# Shaping a nanobody to a helix and strand surface of a DUF4288 protein

An arginine near the end of a helix was the most distinctive residue of this site, offering a charged tip for polar partners and a long stem to pack against. The target was a DUF4288 domain-containing protein from a Hyphomicrobiaceae bacterium, and the binder was a nanobody, numbered sequentially along its chain. None of these binders was made or assayed, so all structures and binding effects are predictions.

Target sequence: MFSWLRRRDEQIYPKDEMGEALYRFCSNPGKLPAEVAVWYDVYFDAEADADAVAKVLEQRRIDVMRDHDEEPNEGYGPWNIDFELPVRARHIDLKMSHDQIGRLVADYRGKIATCDISKWDGDEDE

Starting nanobody: EVQLVESGGGLVQAGGSLRLSCVASGIDLNSLEMAWYRQPPGNERDWVATIFLDSTYYADSVKGRFTVSRDNAKNTLYLQMNSLEPEDTATYYCWDGSSAIWGQGTLVTVSS

Predicted structure:
Amino acid sequence: MFSWLRRRDEQIYPKDEMGEALYRFCSNPGKLPAEVAVWYDVYFDAEADADAVAKVLEQRRIDVMRDHDEEPNEGYGPWNIDFELPVRARHIDLKMSHDQIGRLVADYRGKIATCDISKWDGDEDE
Amino acid sequence: EVQLVESGGGLVQAGGSLRLSCVASGIDLNSLEMAWYRQPPGNERDWVATIFLDSTYYADSVKGRFTVSRDNAKNTLYLQMNSLEPEDTATYYCWDGSSAIWGQGTLVTVSS
Repeated sequence: MFSWLRRRDEQIYPKDEMGEALYRFCSNPGKLPAEVAVWYDVYFDAEADADAVAKVLEQRRIDVMRDHDEEPNEGYGPWNIDFELPVRARHIDLKMSHDQIGRLVADYRGKIATCDISKWDGDEDE
Repeated sequence: EVQLVESGGGLVQAGGSLRLSCVASGIDLNSLEMAWYRQPPGNERDWVATIFLDSTYYADSVKGRFTVSRDNAKNTLYLQMNSLEPEDTATYYCWDGSSAIWGQGTLVTVSS
């Protein structure tokens, strides 16, 4: 099948970070699920800052994994948190999530290292 | 089990107001993100308004007319809808962003 037969709709998949991520996840708008899982991998220079952000998220019922990365990538501190959010599989919702998480993280001097989209399975037993 | 139940819908004349409620049970409604969506008859579900942390966001079509808010004491998300137009006719749904759970919807009909 020739790739040029599958046009990218830039209204659904704008050419920004979240639009590219959504397009890589599912290039066919008709097959987009209702929600996706957005995985945030975030780094901090200070443990206290990582813990503060984790507590904000945990207070709002988000499970957060904490870790100490002994060899972080250049430009990142060693204190890591990793969490998953369900987000409506539309660019506007993804952008809003990324902007708001970015602001929260930056308020505590952290940096988002990666933001990956995957299938949302849900957790009925939480 | 998490359940969200919307109420407050009904028939209203254009220019009128309604306040929708979304009551949560099985959890505290202190979620990172809560949102309202609407589905006009025969159409797809459209985003209306969101609370994310302490910030609110609105679709252009409702900005200035609708207000989303939350009352933790009542475990309730609200949508105040003013200056209603016939184009606002839809089933309105609330959505909890911590569990990805939808309510069952409440119908709003705006007559001219």

That arginine, R60, and its neighbor R61 were contacted mainly by the binder's CDR1. CDR2 lay on the target helix carrying M96 and Q100, while CDR3 reached target strand residues E35, P86 and R88.

## The arginine pair and the strand edge

Step 1 was S31E/A100L, and binding was predicted to be much poorer. Binder S31 in CDR1 had hydrogen-bonded to target R61, and A100 in CDR3 had packed against target E35, P86 and W120. Glutamate might seem suited to an arginine, but the variant could not be placed reliably, leaving the cause open.

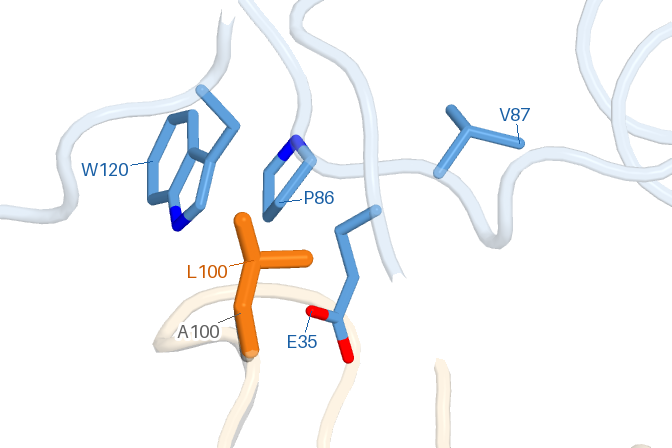
A100L overlaid on the earlier pose near target E35, P86 and W120, with the old side chain gray, the new one orange and target residues blue. Only one of the repeated predictions is pictured each time, with dashes for its possible hydrogen bonds; only those that persist from model to model count as bonds in the text.

Step 2, L32Q/F52H/S98D, showed a large loss in computed affinity. Binder L32 had rested on target L57, R60 and L85, F52 on S97, Q100 and I101, and S98 had bonded to the R60 backbone. No dependable complex emerged, perhaps because hydrophobic contacts in both CDR1 and CDR2 were made more polar.

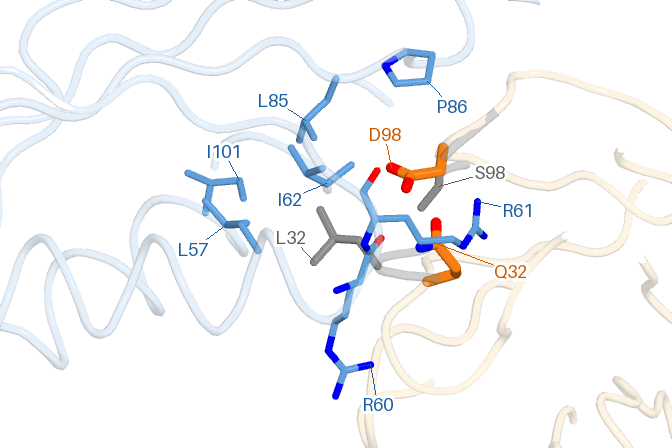
S98D and L32Q overlaid on the earlier pose near target R60, R61 and L85.

Introducing I27T/L53R in step 3 sharply decreased predicted affinity. Binder I27 had packed on target R61 and L53 on R60. The new binding mode was uncertain, though an added arginine beside R60 could plausibly be repelled.

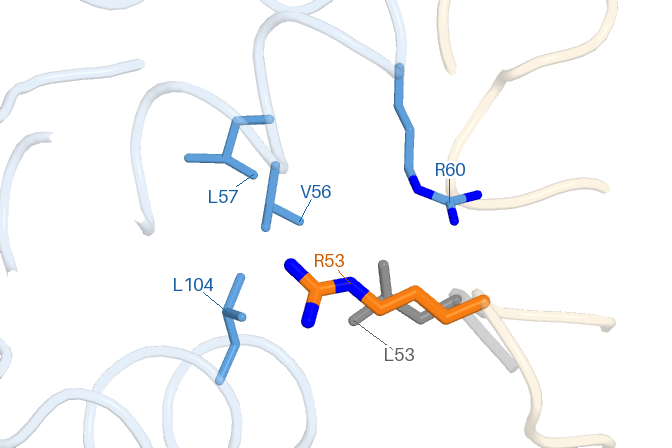
L53R overlaid on the earlier pose near target L57 and R60.

The step 4 variant, S31E/L32V/L53D/A100K, was modelled as a far weaker binder. It shortened the hydrophobic side chain at binder position 32 and put charges against target R61, R60 and E35. Each charge looked complementary, yet no convincing pose resulted, so simple charge matching was apparently insufficient in this combination.

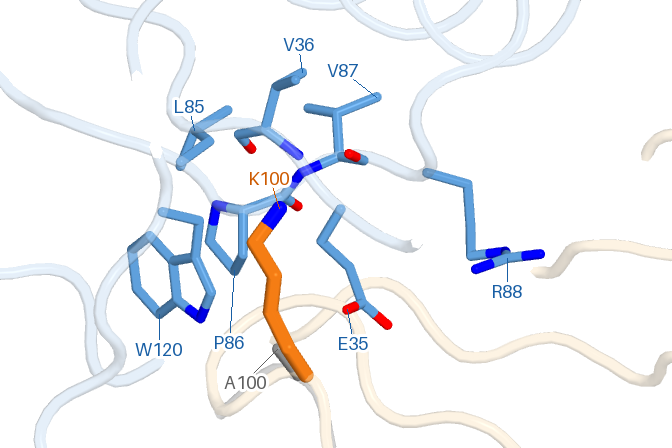
A100K overlaid on the earlier pose near target E35, P86 and W120.

In step 5, I27Y/L32E/Y57S/D96E produced much looser predicted binding. Binder Y57 had covered target M96 and hydrogen-bonded to Q100, while D96 had formed a salt bridge with R61. The variant had no trustworthy placement. Shrinking Y57 and putting an acid against target L57 and L85 were both plausible costs.

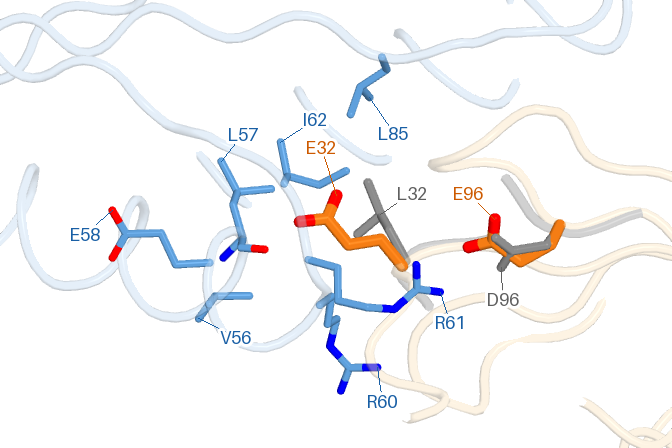
L32E and D96E overlaid on the earlier pose near target L57, R60, R61 and L85.

Under I27V/T50P/D96P/A100V, step 6, computed binding was far worse, with no settled pose. Binder T50 had touched target M96, and D96 had supplied the acid for R61. Proline removes that charge and restricts the backbone at both positions, though the valines could also have contributed.

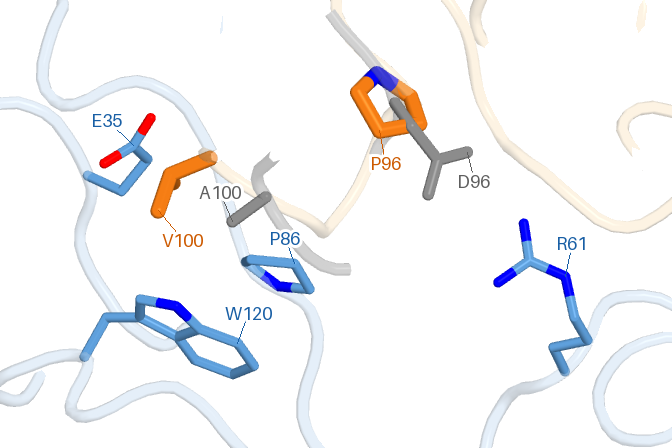
A100V and D96P overlaid on the earlier pose near target E35, R61 and P86.

## CDR1 and CDR2 around the target helices

With N30G/S31N/L32I/S55D in step 7, binding was expected to be much poorer. Binder N30, S31 and S55 had hydrogen-bonded to target R60, R61 and R103, respectively. Glycine cannot make the first of those side-chain bonds, but without a reliable complex the loss could not be traced to one substitution.

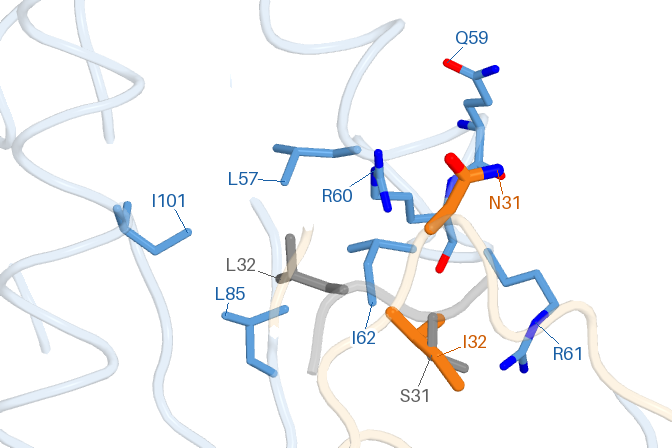
L32I and S31N overlaid on the earlier pose near target R60, R61 and L85.

Step 8, D28K/N30L/F52L/L53V, gave a large predicted loss in affinity and no clear binding mode. It brought a positive charge near target R61, removed the side-chain bond from binder N30 to R60, and shrank both hydrophobic CDR2 residues. Reduced coverage of the target helices may have mattered. The starting nanobody remained the best design so far.

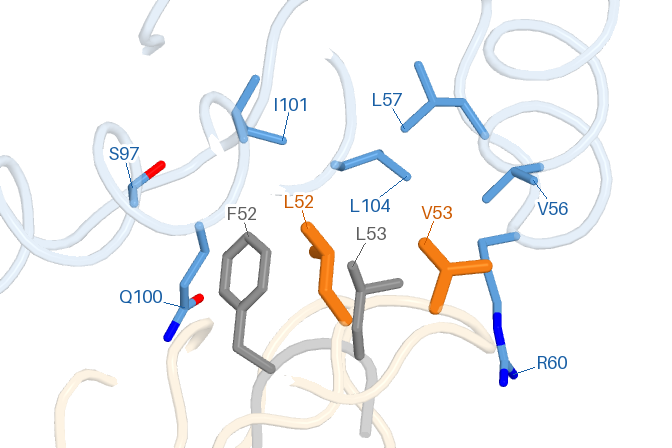
F52L and L53V near target R60, S97, Q100 and I101.

Introducing N30Y/L32W/S55G/A100N in step 9 increased predicted affinity, and all four substitutions were carried forward. The pose shifted. Binder W32 spread over target R61, I62, L85 and P86 and made a backbone-to-backbone hydrogen bond with R60, while Y30 preserved the bonding and packing that N30 had provided there.

Binder G55 bonded through its backbone to target Q100, replacing the serine's bond to R103, and N100 made no lasting contact. Binder F52 left target I101 for L85 and M96, and L53 reached Q100. The broad indole and reseated CDR2 may have outweighed the lost hydrogen bonds from binder S31 and Y37, although no substitution was isolated.

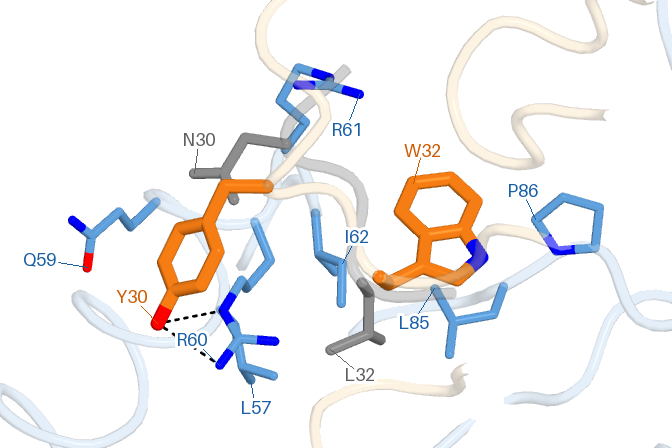
L32W and N30Y near target R60, R61, I62, L85 and P86.

The step 10 variant, Y30T/E33V/F52L, was predicted to bind far more weakly than the best design so far, and its placement was unresolved. Valine removed a binder acid near target D93, which looked helpful. However, the variant also gave up the ring of Y30 on target R60 and that of F52 on L85, M96, S97 and Q100.

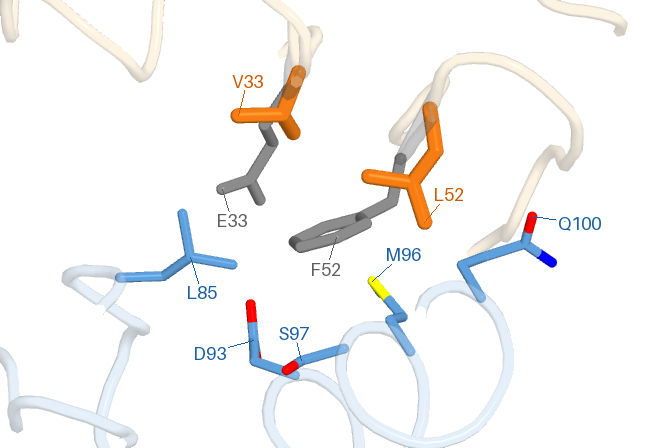
F52L and E33V overlaid on the earlier pose near target L85, D93 and M96.

In step 11, D28Y/E33N/D54T/S98Q produced much looser modelled binding. Binder D54 had formed a salt bridge with target R60, whereas threonine bonded to Q100 instead. Y28 only grazed target R61, N33 found no steady partner, and Q98 bonded to the R60 backbone rather than R61. Binder Y30 and W32 also lost their bonds to R60. Losing the salt bridge was a plausible contributor, though not separable from the rest.

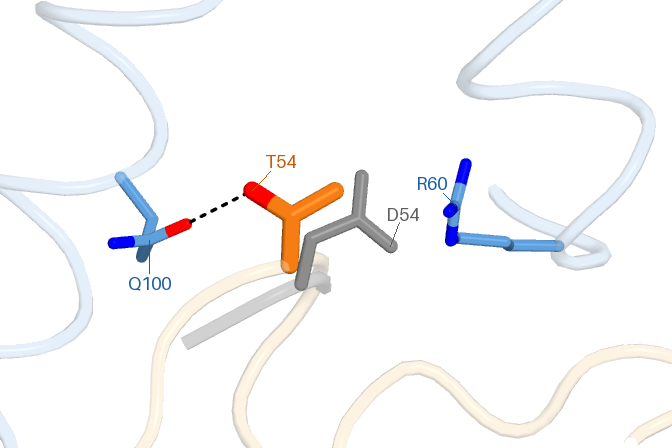
D54T near target R60 and Q100.

Under S31Y/T50L, step 12, predicted binding was far worse. Binder S31 had only brushed target R60 and R61, and T50 had packed on M96. Both replacements were bulkier and might have crowded the interface, but there was no credible pose to confirm that.

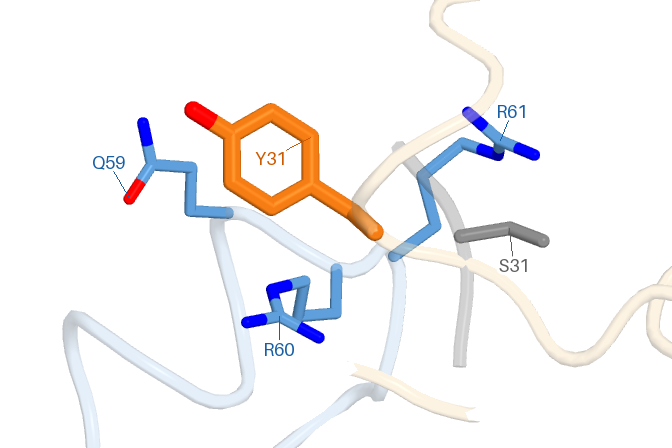
S31Y overlaid on the earlier pose near target Q59, R60 and R61.

## The strand beside target D93

With D28T/E33Y/S98K in step 13, binding was expected to be better, and this became the best design so far. Binder E33 had sat near the like charge of target D93. Tyrosine instead hydrogen-bonded to D93 and the R88 backbone while packing on P86 and V87, a natural fit for a hydrophobic surface with a polar rim.

Binder T28 and K98 touched the target only lightly, and Y30 and W32 lost their hydrogen bonds to R60. Meanwhile, binder W32 gained packing on R60, F52 reached target V87, and D54 bonded to Q100. Y33 offered the clearest explanation, but it arrived with two other substitutions.

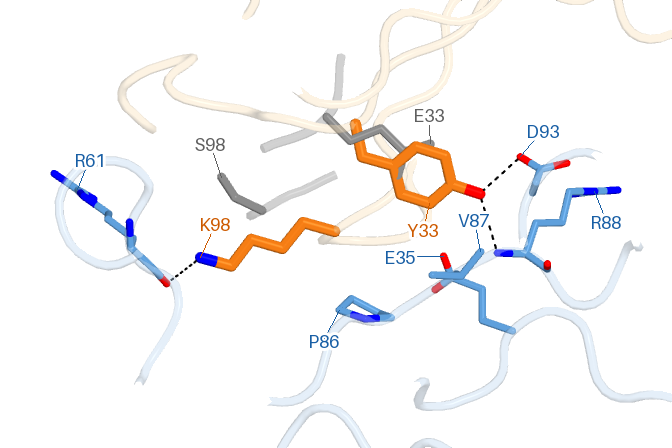
E33Y and S98K near target R61, P86, V87, R88 and D93.

Step 14, Y30W/W32P/N100L, showed a large loss in computed affinity, with a shifted pose. Binder W32 had covered target R60, I62, L85 and P86, but proline reached only I62. W30 packed on target Q59 and L100 added P86 to its E35 contact, apparently too little to compensate. Binder D54 also lost its bond to Q100.

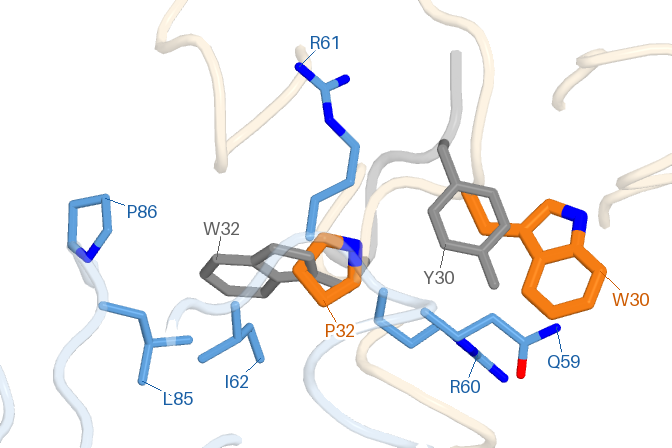
W32P and Y30W near target Q59, R60, I62, L85 and P86.

Introducing Y30N/W32F/Y33E in step 15 decreased predicted affinity. Binder N30 bonded to the target Q59 backbone, and F32 retained I62, L85 and P86, exchanging packing on R60 for a backbone bond. E33 gave up the tyrosine's contacts and restored the like-charge pairing with target D93. That probably hurt, even though binder D96 gained a salt bridge with R61.

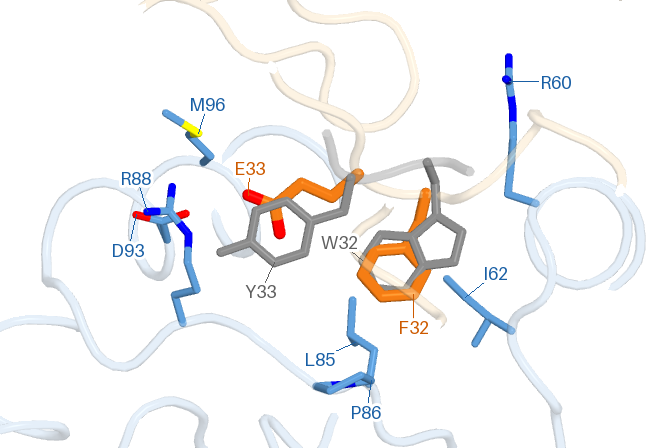
W32F and Y33E near target R60, L85, P86, R88 and D93.

## CDR3 and the base of CDR1

The step 16 variant, Y33L/G55H/W95K/N100I, was modelled as a far weaker binder and could not be positioned with confidence. Leucine lacks the hydroxyl that binder Y33 could offer target D93 and R88, and histidine may have strained the turn where G55 bonded to Q100. Binder W95 and N100 had both lain near target E35, so changes there could also have contributed.

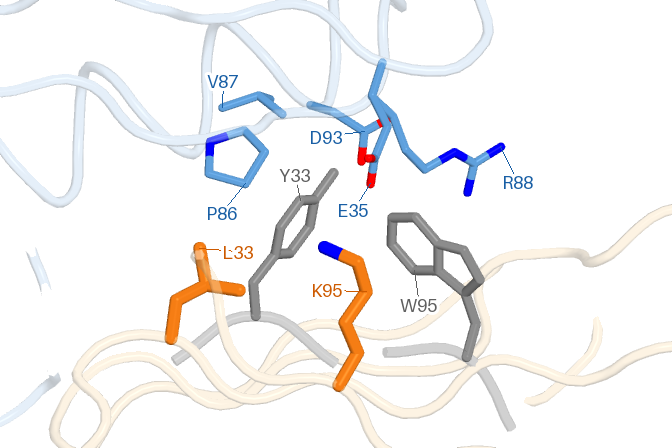
Y33L and W95K overlaid on the earlier pose near target E35, P86, R88 and D93.

In step 17, M34L/S99D produced tighter predicted binding, and both substitutions were kept. Neither binder position, 34 in CDR1 or 99 in CDR3, touched the target steadily before or after. The contacts did not explain the gain, although an effect on loop shape or overall charge was possible.

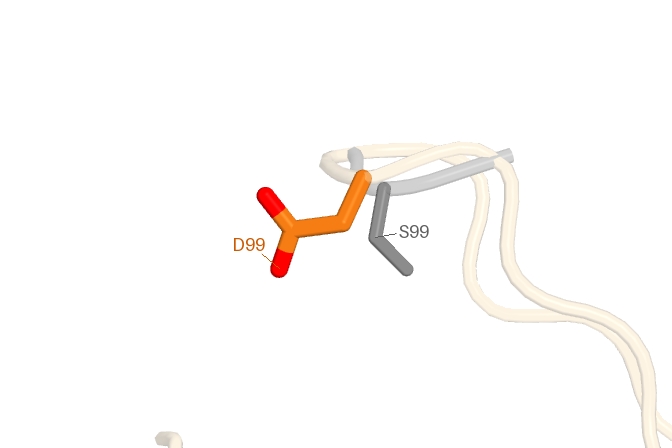
S99D in the binder, with no target residue close enough to be drawn.

Under Y30N/W32F/G97I/N100G, step 18, computed binding was worse. Binder I97 packed on target E35, P86 and V87, G100 lost contact with E35, and binder D96 and D99 formed salt bridges with R61. However, Y33 lost its contacts with target V87 and the R88 backbone, perhaps crowded by the isoleucine. N30 and F32 behaved as in step 15, so that shared pair may also have been costly.

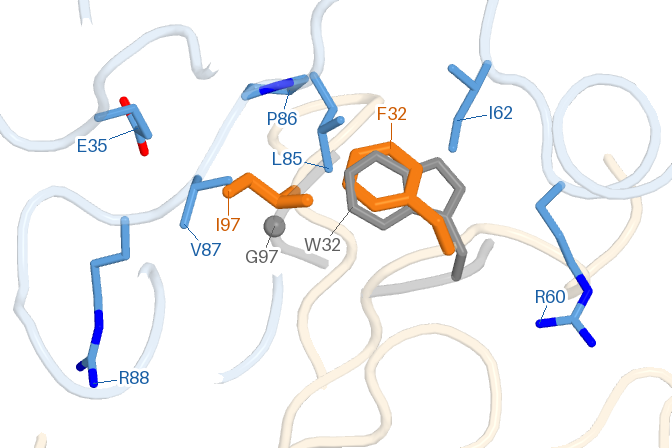
W32F and G97I near target E35, R60, L85, P86 and V87.

## What the predictions favor at this site

The best design overall came from step 17 and carried D28T/N30Y/L32W/E33Y/M34L/S55G/S98K/S99D/A100N. It was predicted to bind far better than the starting nanobody, with a confidently modelled interface.

Final nanobody: EVQLVESGGGLVQAGGSLRLSCVASGITLYSWYLAWYRQPPGNERDWVATIFLDGTYYADSVKGRFTVSRDNAKNTLYLQMNSLEPEDTATYYCWDGKDNIWGQGTLVTVSS

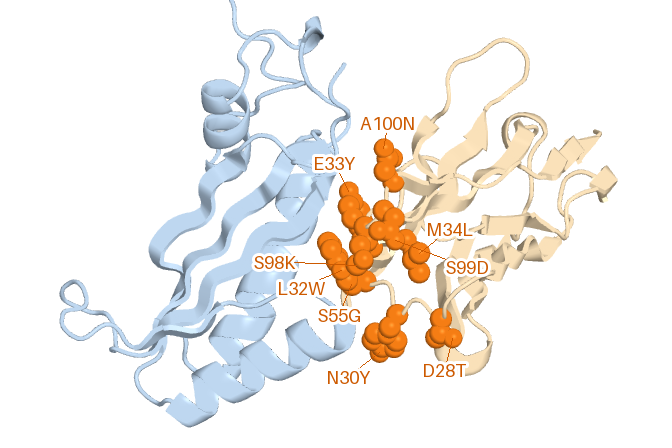
The whole final complex, with the target pale blue, the binder pale orange and side chains that differ from the start as orange spheres.

The predictions favor aromatic coverage of the surface between the target's helices and strand. That means a large ring at binder position 32, preferably tryptophan, across target R60, I62, L85 and P86. It also means tyrosine at 33, packing on V87 while bonding to D93 and the R88 backbone, and phenylalanine at 52, bridging L85 and V87 to the M96 helix.

Around that core, the models favor an acid at binder position 54 for target R60, leucine at 53 against R60, Q100 and I101, and glycine at 55 beside Q100. Binder W47, T50 and Y57 covered target M96, Y37 held R88, and W95 and N100 rested on E35.

The predictions argue against an acid facing target D93, smaller replacements for the central aromatic rings, and added bulk at binder positions 50 or 97. Extra salt bridges to target R61 did not rescue variants that lost packing elsewhere. Because every step combined substitutions, these preferences are inferences about groups of changes.